Client: The target is a DUF4180 domain-containing protein from Pelagibacterium: MRHVSIGGQVIVVVDDNGLQLNDEQGALDLLGEIYGSEAEWVAIPVSRLAPDFFELRNRKAGGFFQKLTNYRMKALIVGDISEHLANSKALQDFVRECNRGGSFRFLNCLSELAGSATSP

The starting nanobody is: QVQLQESGGGLVQPGGSLRLSCAASGTTEVLGLLGWYRQAPGKERELVASILSGGLADYAESVEGRFTISRDNVKNTLYLQMNSLKPEDTAMYYCRDFKRKSWGQGTQVTVSS

The predicted pose of the binder on its target:
């Protein structure tokens, strides 16, 4: 894993390749790997999420994010999910609420944060 | 190499209490995220509780209010206080170090009606 600094915030960036992070257990494994970091944010590439992660009815995403929330970890989901969005109005609503709420944010790429001075 | 050893299991009546311990050896570092899992016969392992080195803890819904996870960072020891035990809590209980993906050998808890 690597660290980047954007707007005075340290972000732990998960590698594009590796085992899929797809449920509550994946969140715990991620938290175990990043513990001891100064970062409040973890950037997770979409390539590390299981294909069914965005099917909200299976509760995988909900369990994943709830575990991160319980341990006060914020997350950036980085990558193109336009096909998932096109097929699910529930996901569109979920992403909009996440992006408004300040703890989880969906981005196409990390460079979208270059203009933010306060937080990702 | 971190080695994990559970203890404190046993046979107890419904409504009883047990305290499990998990001693870590093979390192002088304070361990990070630790947890307790359990596995009943014929079932998959399930998370019971987890705790960060700073004390922030989370629990499975089925045990919340009855079980308390805690840790001693000087001794590198993880604890699980189990109160109001039910037959459904019967399982082998395992300690896990999430960073190293390590498991202990387990300690049996049996709650007999």
């Amino acid at each position: 894993m690597r660290h980047v600094s954007i707007g005075g915030q340290v972000i732990v960036v998960v590698d594009d390749n590796g085992l899929q992070l797809n449920d509550e257990q994946g969140a715990l494994d991620l938290l175990g790997e990043i513990y001891g970091s100064e970062a409040e944010w973890v950037a997770i590439p979409v390539s590390r999420l299981a294909p069914d992660f965005f099917e909200l009815r299976n509760r995988k995403a909900g369990g994943f994010f709830q575990k991160l929330t319980n341990y006060r970890m914020k997350a950036l989901i980085v990558g193109d999910i336009s096909e998932h969005l096109a097929n699910s109005k529930a996901l569109q609503d979920f992403v909009r609420e996440c992006n408004r709420g300040g703890s989880f944010r969906f981005l196409n790429c990390l460079s979208e944060l270059a203009g933010s001075a306060t937080s990702p | 190499q971190v080695q994990l050893q559970e203890s404190g299991g046993g046979l107890v009546q419904p409504g009883g209490s047990l305290r499990l311990s998990c001693a870590a050896s093979g390192t002088t570092e304070v361990l990070g995220l630790l947890g307790w899992y359990r596995q009943a016969p014929g079932k998959e392992r399930e998370l019971v509780a987890s705790i960060l080195s700073g004390g922030l803890a989370d629990y499975a819904e089925s045990v919340e209010g009855r079980f308390t996870i805690s840790r001693d960072n000087v001794k590198n020891t993880l604890y699980l206080q189990m109160n109001s035990l039910k037959p459904e809590d019967t399982a082998m209980y395992y300690c896990r170090d999430f960073k190293r993906k390590s498991w202990g050998q387990g300690t049996q808890v049996t709650v007999s009606s």

Where do they meet?

Consultant: Mostly along target helices, where Leu28, Leu31 and Tyr71 offer hydrophobic surface and Asp29 and Lys67 offer charges, with Tyr35 on a loop. All structures and binding effects here are predictions, and none of these binders has been made or assayed. Numbering runs sequentially along each chain, not by an antibody scheme.

Client: What does L56F in the binder's CDR2 do?

Consultant: The modelled interaction gets much weaker. Leu56 rests against target Tyr71 and Arg72, whereas the phenylalanine mutant has no reliable placement, so its contacts cannot explain the loss. The starting design remains the incumbent, the best so far, on which each mutant is built.

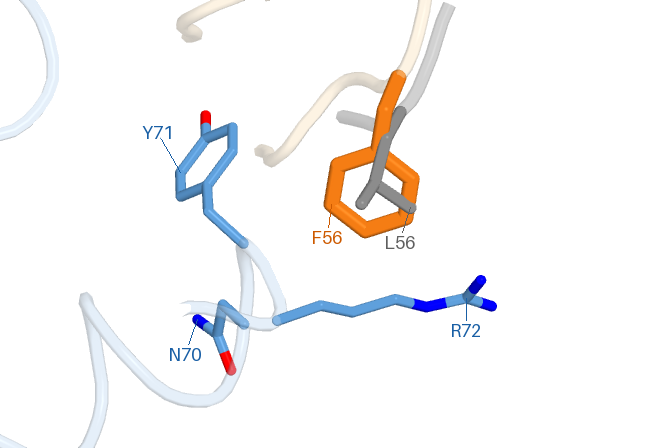
L56F near target Asn70, Tyr71 and Arg72, with the old side chain gray, the new one orange and target residues blue. Dashes in these pictures mark polar contacts in a single prediction; the text goes by what most predictions agree on, which may be fewer bonds.

Client: And F98H with K99V, in CDR3?

Consultant: The calculation strongly favors this pair, which becomes the incumbent. His98 keeps the contact of Phe98 with target Leu28 and adds a hydrogen bond to Asp29. Val99 touches target Gly32, as the lysine does, and also Tyr35. Binder Tyr37 loses its hydrogen bond to target Gln25. A polar ring plausibly suits the border between a leucine and a carboxylate, but neither substitution can take sole credit.

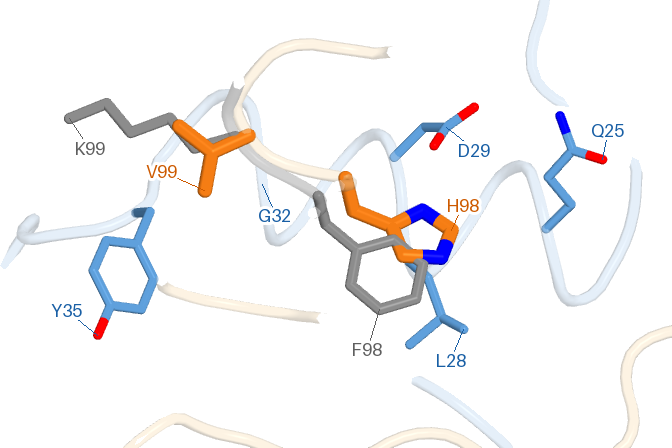
F98H and K99V near target Leu28, Asp29, Gly32 and Tyr35.

Client: How about A57T in CDR2 with H98S?

Consultant: It is heavily disfavored by the calculation, and the binding mode becomes uncertain. Ala57 only grazes target Tyr71, while serine is probably too short to span target Leu28 and Asp29 as His98 does. Either change could be responsible.

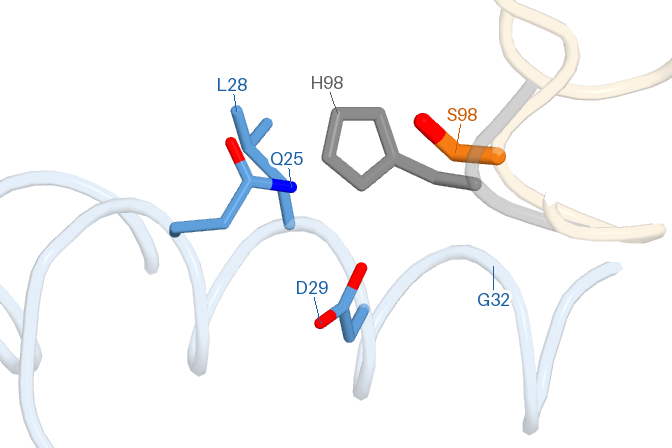
H98S near target Leu28 and Asp29.

Client: What about L52R in CDR2 with H98A?

Consultant: The modelled interaction weakens sharply, leaving no dependable complex. Alanine cannot hydrogen-bond to target Asp29 through its side chain, and arginine puts a long, charged group where Leu52 meets target Tyr71.

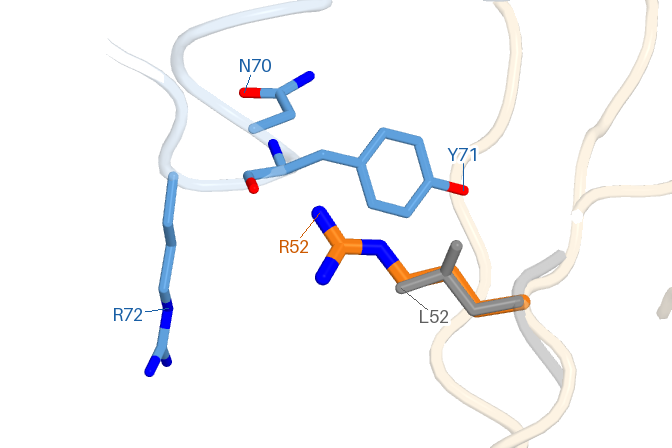
L52R, overlaid on the earlier pose, near target Asn70, Tyr71 and Arg72.

Client: Suppose L33W in CDR1 comes with D58V in CDR2 and H98I?

Consultant: The calculation strongly disfavors that and cannot settle on a placement. Tryptophan may crowd target Leu28 and Leu31, where Leu33 fits. Valine cannot reproduce the salt bridge from Asp58 to target Lys67, nor isoleucine the hydrogen bond from His98 to target Asp29.

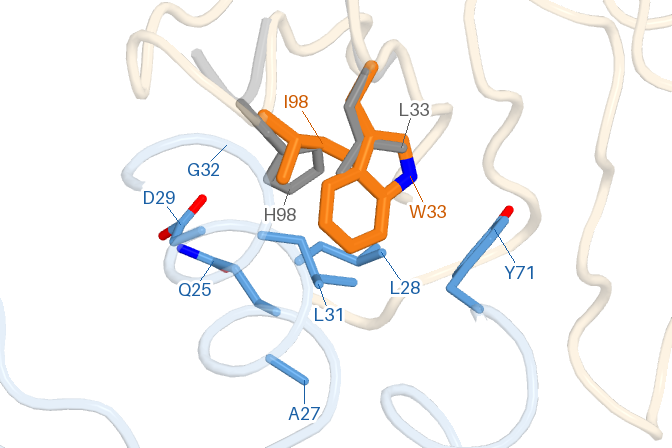
L33W and H98I, overlaid on the earlier pose, near target Leu28, Asp29 and Leu31.

Client: What happens with G32P in CDR1 and R96S in CDR3?

Consultant: The modelled interaction gets far weaker, with no trustworthy geometry. Serine gives up the salt bridge between Arg96 and target Asp29. Binder Gly32 merely brushes target Tyr35, though proline could distort its loop.

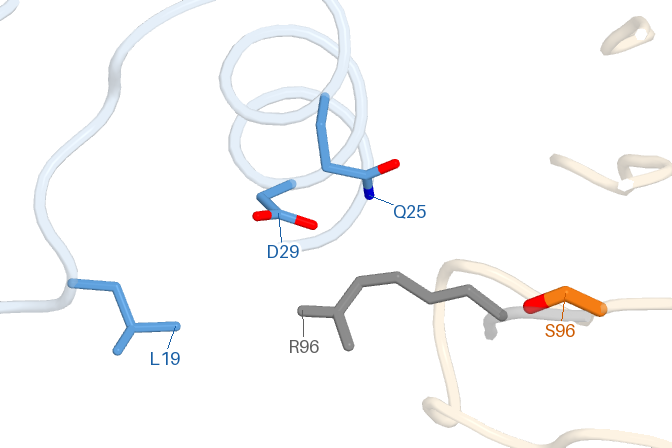
R96S near target Leu19, Gln25 and Asp29.

Client: And L56Y, R96K and V99Y together?

Consultant: They are strongly disfavored by the calculation, and the pose is unresolved. Lysine keeps the charge but may not engage target Asp29 as arginine does. The tyrosines add bulk where Leu56 meets target Tyr71 and Val99 meets target Gly32 and Tyr35. These effects cannot be separated.

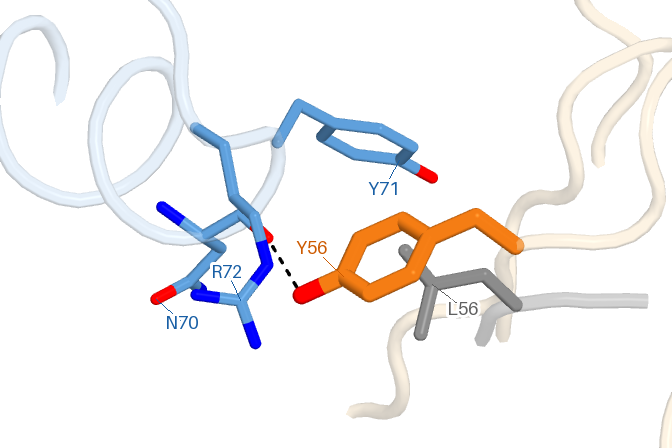
L56Y near target Asn70, Tyr71 and Arg72.

Client: What does L56F do on the present incumbent?

Consultant: Here the modelled interaction gets stronger, and Phe56 is carried forward. Leu56 touches target Tyr71 and forms a backbone hydrogen bond with it; Phe56 lies against both Asn70 and Tyr71. Binder Leu33 also reaches that tyrosine, although the backbone bonds from binder positions 50 and 56 disappear. The same substitution fares badly in the starting design, so its value depends on the CDR3 changes, which perhaps steady the pose enough to accommodate the ring.

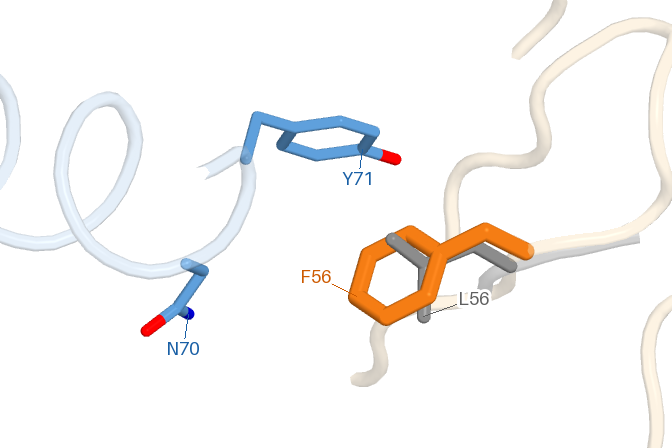
L56F near target Asn70 and Tyr71.

Client: What about R96V alone?

Consultant: The calculation disfavors it by a wide margin. The salt bridge to target Asp29 vanishes, and valine finds no lasting contact. This isolates Arg96 and suggests that its reach and charge both matter.

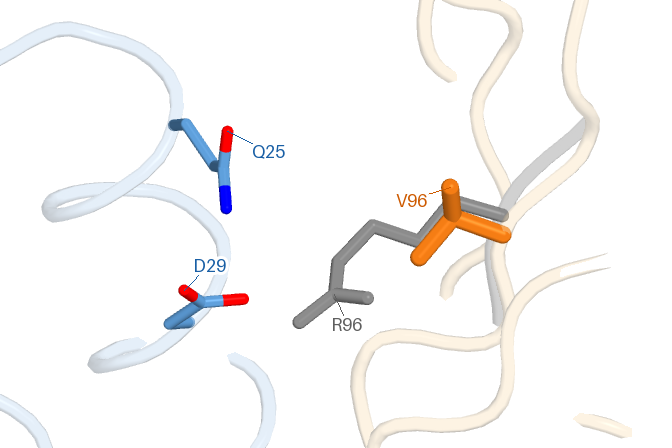
R96V near target Gln25 and Asp29.

Client: How do F56L, V99K and, in CDR3, K101G fare?

Consultant: The modelled interaction becomes much weaker. Position 56 trades target Asn70 for Arg72, and position 99 loses target Tyr35. Lys101 lies against target Leu19 and Asp29 and bonds to the latter's backbone; glycine keeps none of this. Hydrogen bonds regained elsewhere apparently do not compensate.

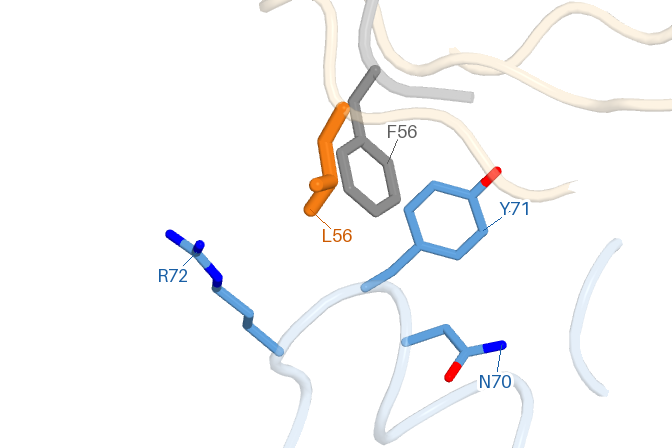
F56L near target Asn70, Tyr71 and Arg72.

Client: And L33I, L52D and K101L?

Consultant: This mutant is favored by the calculation and becomes the incumbent. Ile33 keeps target Leu28 and Leu31 but lets go of Tyr71, which Asp52 touches just as Leu52 does. Leu101 still covers target Leu19 and Asp29 without the lysine's hydrogen bond, suggesting that packing suffices there. Binder Ser50 and Phe56 gain backbone hydrogen bonds to target Tyr71, so the three changes may jointly seat CDR2 better.

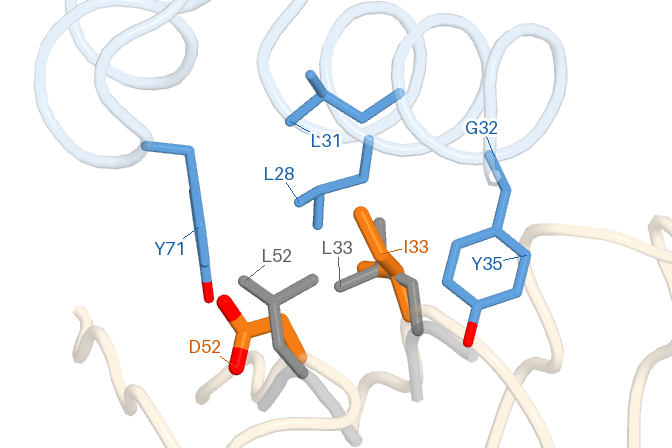
L33I and L52D near target Leu28, Leu31 and Tyr71.

Client: What does S53V in CDR2 do?

Consultant: The modelled interaction is essentially unchanged, so the incumbent keeps Ser53. Both side chains lean on target Tyr35, and the extra hydrophobic surface brings no evident benefit.

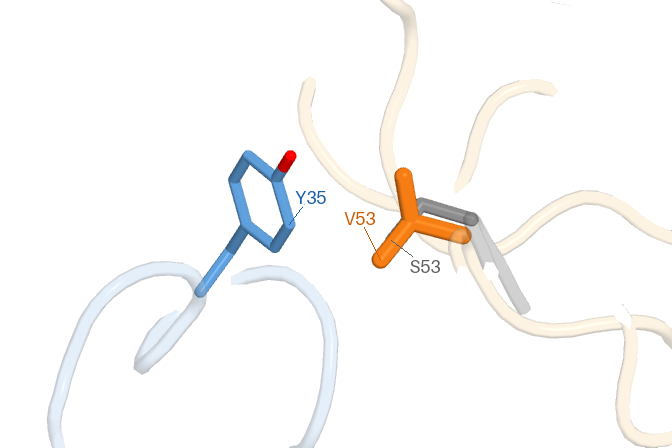
S53V beside target Tyr35.

Client: What about G32Y with R96Q?

Consultant: The calculation disfavors it. Gln96 loses the salt bridge to target Asp29, and the nanobody adopts a different pose. Where binder Gly32 skims target Tyr35, Tyr32 instead meets target Phe94 and Glu97, hydrogen-bonding to the Phe94 backbone. These new contacts seem not to repay what is lost.

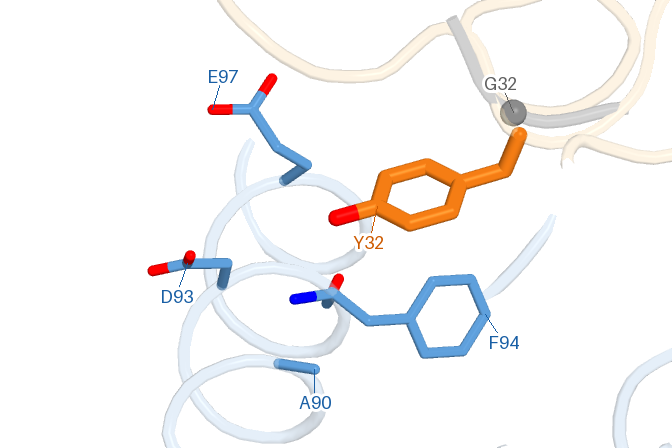
G32Y, with the old binder overlaid on the new pose, near target Phe94 and Glu97.

Client: And F56T with H98M?

Consultant: A much weaker modelled interaction results, with no convincing arrangement. Threonine offers target Tyr71 less surface than phenylalanine, and methionine lacks histidine's hydrogen-bond donor for target Asp29. Both may contribute.

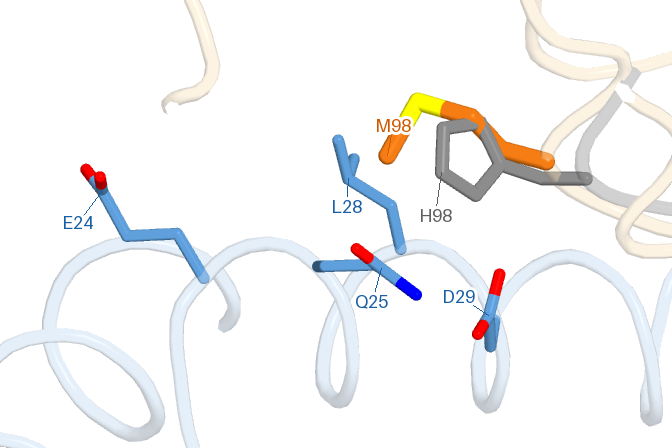
H98M, overlaid on the earlier pose, near target Leu28 and Asp29.

Client: How does I33V with R96Y compare?

Consultant: It is heavily disfavored by the calculation and cannot be placed reliably. Valine trims the side chain facing target Leu28 and Leu31, while tyrosine has no positive charge to offer target Asp29.

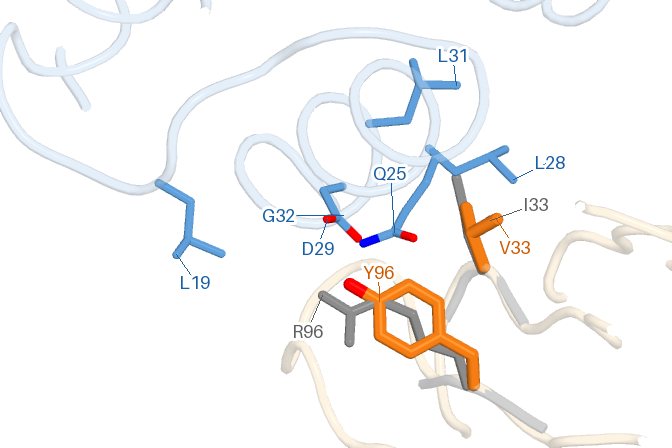
I33V and R96Y, overlaid on the earlier pose, near target Leu28, Asp29 and Leu31.

Client: What about I33L, H98Y and V99K?

Consultant: The modelled interaction gets far weaker. Tyr98 still touches target Leu28 and Asp29, but without histidine's hydrogen bond. Lys99 exchanges packing against target Tyr35 for a bond to its backbone, and Leu33 regains target Tyr71. The binder's framework also loses contacts with target Glu24 and Gln25, hinting at poorer overall seating.

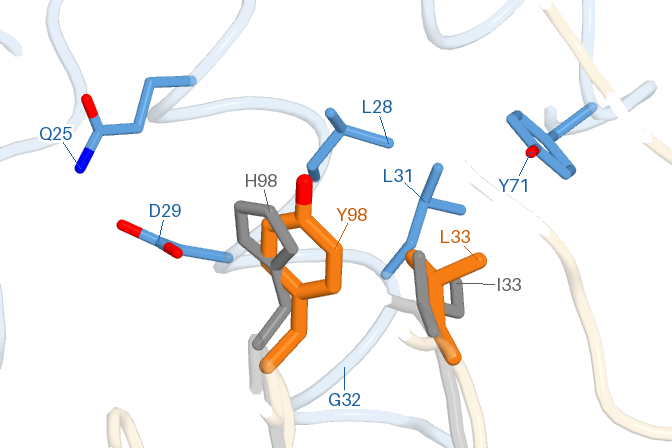
H98Y and I33L near target Leu28, Asp29, Leu31 and Tyr71.

Client: What does D58S do by itself?

Consultant: The calculation strongly disfavors it, and no credible pose emerges. Asp58 pairs with target Lys67, hydrogen-bonds to Asn70 and rests against Tyr71. A short, neutral serine probably cannot sustain that network.

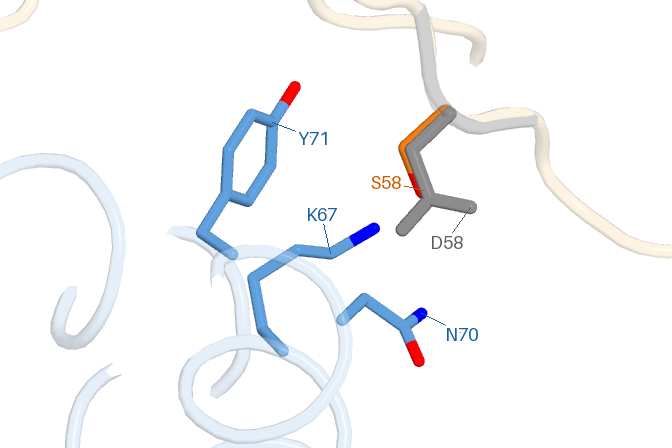
D58S, overlaid on the earlier pose, near target Lys67, Asn70 and Tyr71.

Client: And D58Q?

Consultant: The modelled interaction again weakens greatly, with the placement in doubt. Glutamine can hydrogen-bond, but it is longer than aspartate and uncharged. Together with serine, it points to a need for negative charge opposite target Lys67.

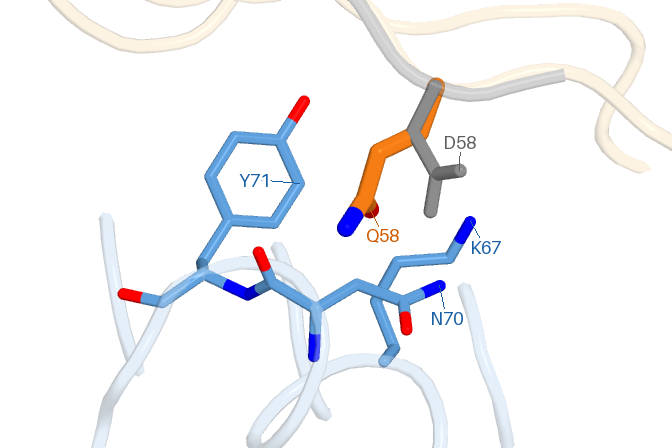
D58Q, overlaid on the earlier pose, near target Lys67, Asn70 and Tyr71.

Client: Which design comes out best overall?

Consultant: The incumbent carrying L33I, L52D, L56F, F98H, K99V and K101L, which the calculation strongly favors over the start and whose interface is confidently predicted: QVQLQESGGGLVQPGGSLRLSCAASGTTEVLGILGWYRQAPGKERELVASIDSGGFADYAESVEGRFTISRDNVKNTLYLQMNSLKPEDTAMYYCRDHVRLSWGQGTQVTVSS

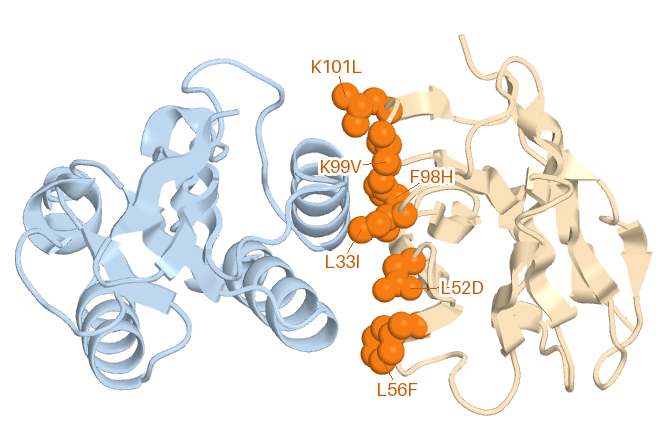
The final complex, with the target pale blue, the binder pale orange and side chains differing from the start as orange spheres.

Client: So what does this target want from a binder?

Consultant: The predictions favor two charged anchors, each supported by single substitutions: Arg96 opposite target Asp29, and Asp58 opposite target Lys67 and Asn70. They also favor His98, which both packs and hydrogen-bonds at target Leu28 and Asp29, although that position never changes alone.

Around these, they favor well-fitted hydrophobic side chains: Ile33 on target Leu28 and Leu31, Val99 on target Gly32 and Tyr35, and Leu101 on target Leu19. Target Tyr71 is held by binder Ser50, Asp52 and Phe56, with the phenylalanine favored only once His98 and Val99 are present. Position 53 accepts serine or valine.

The predictions argue against neutralizing either anchor and, less cleanly, against replacing His98, putting tryptophan at 33 or removing the side chain at 101.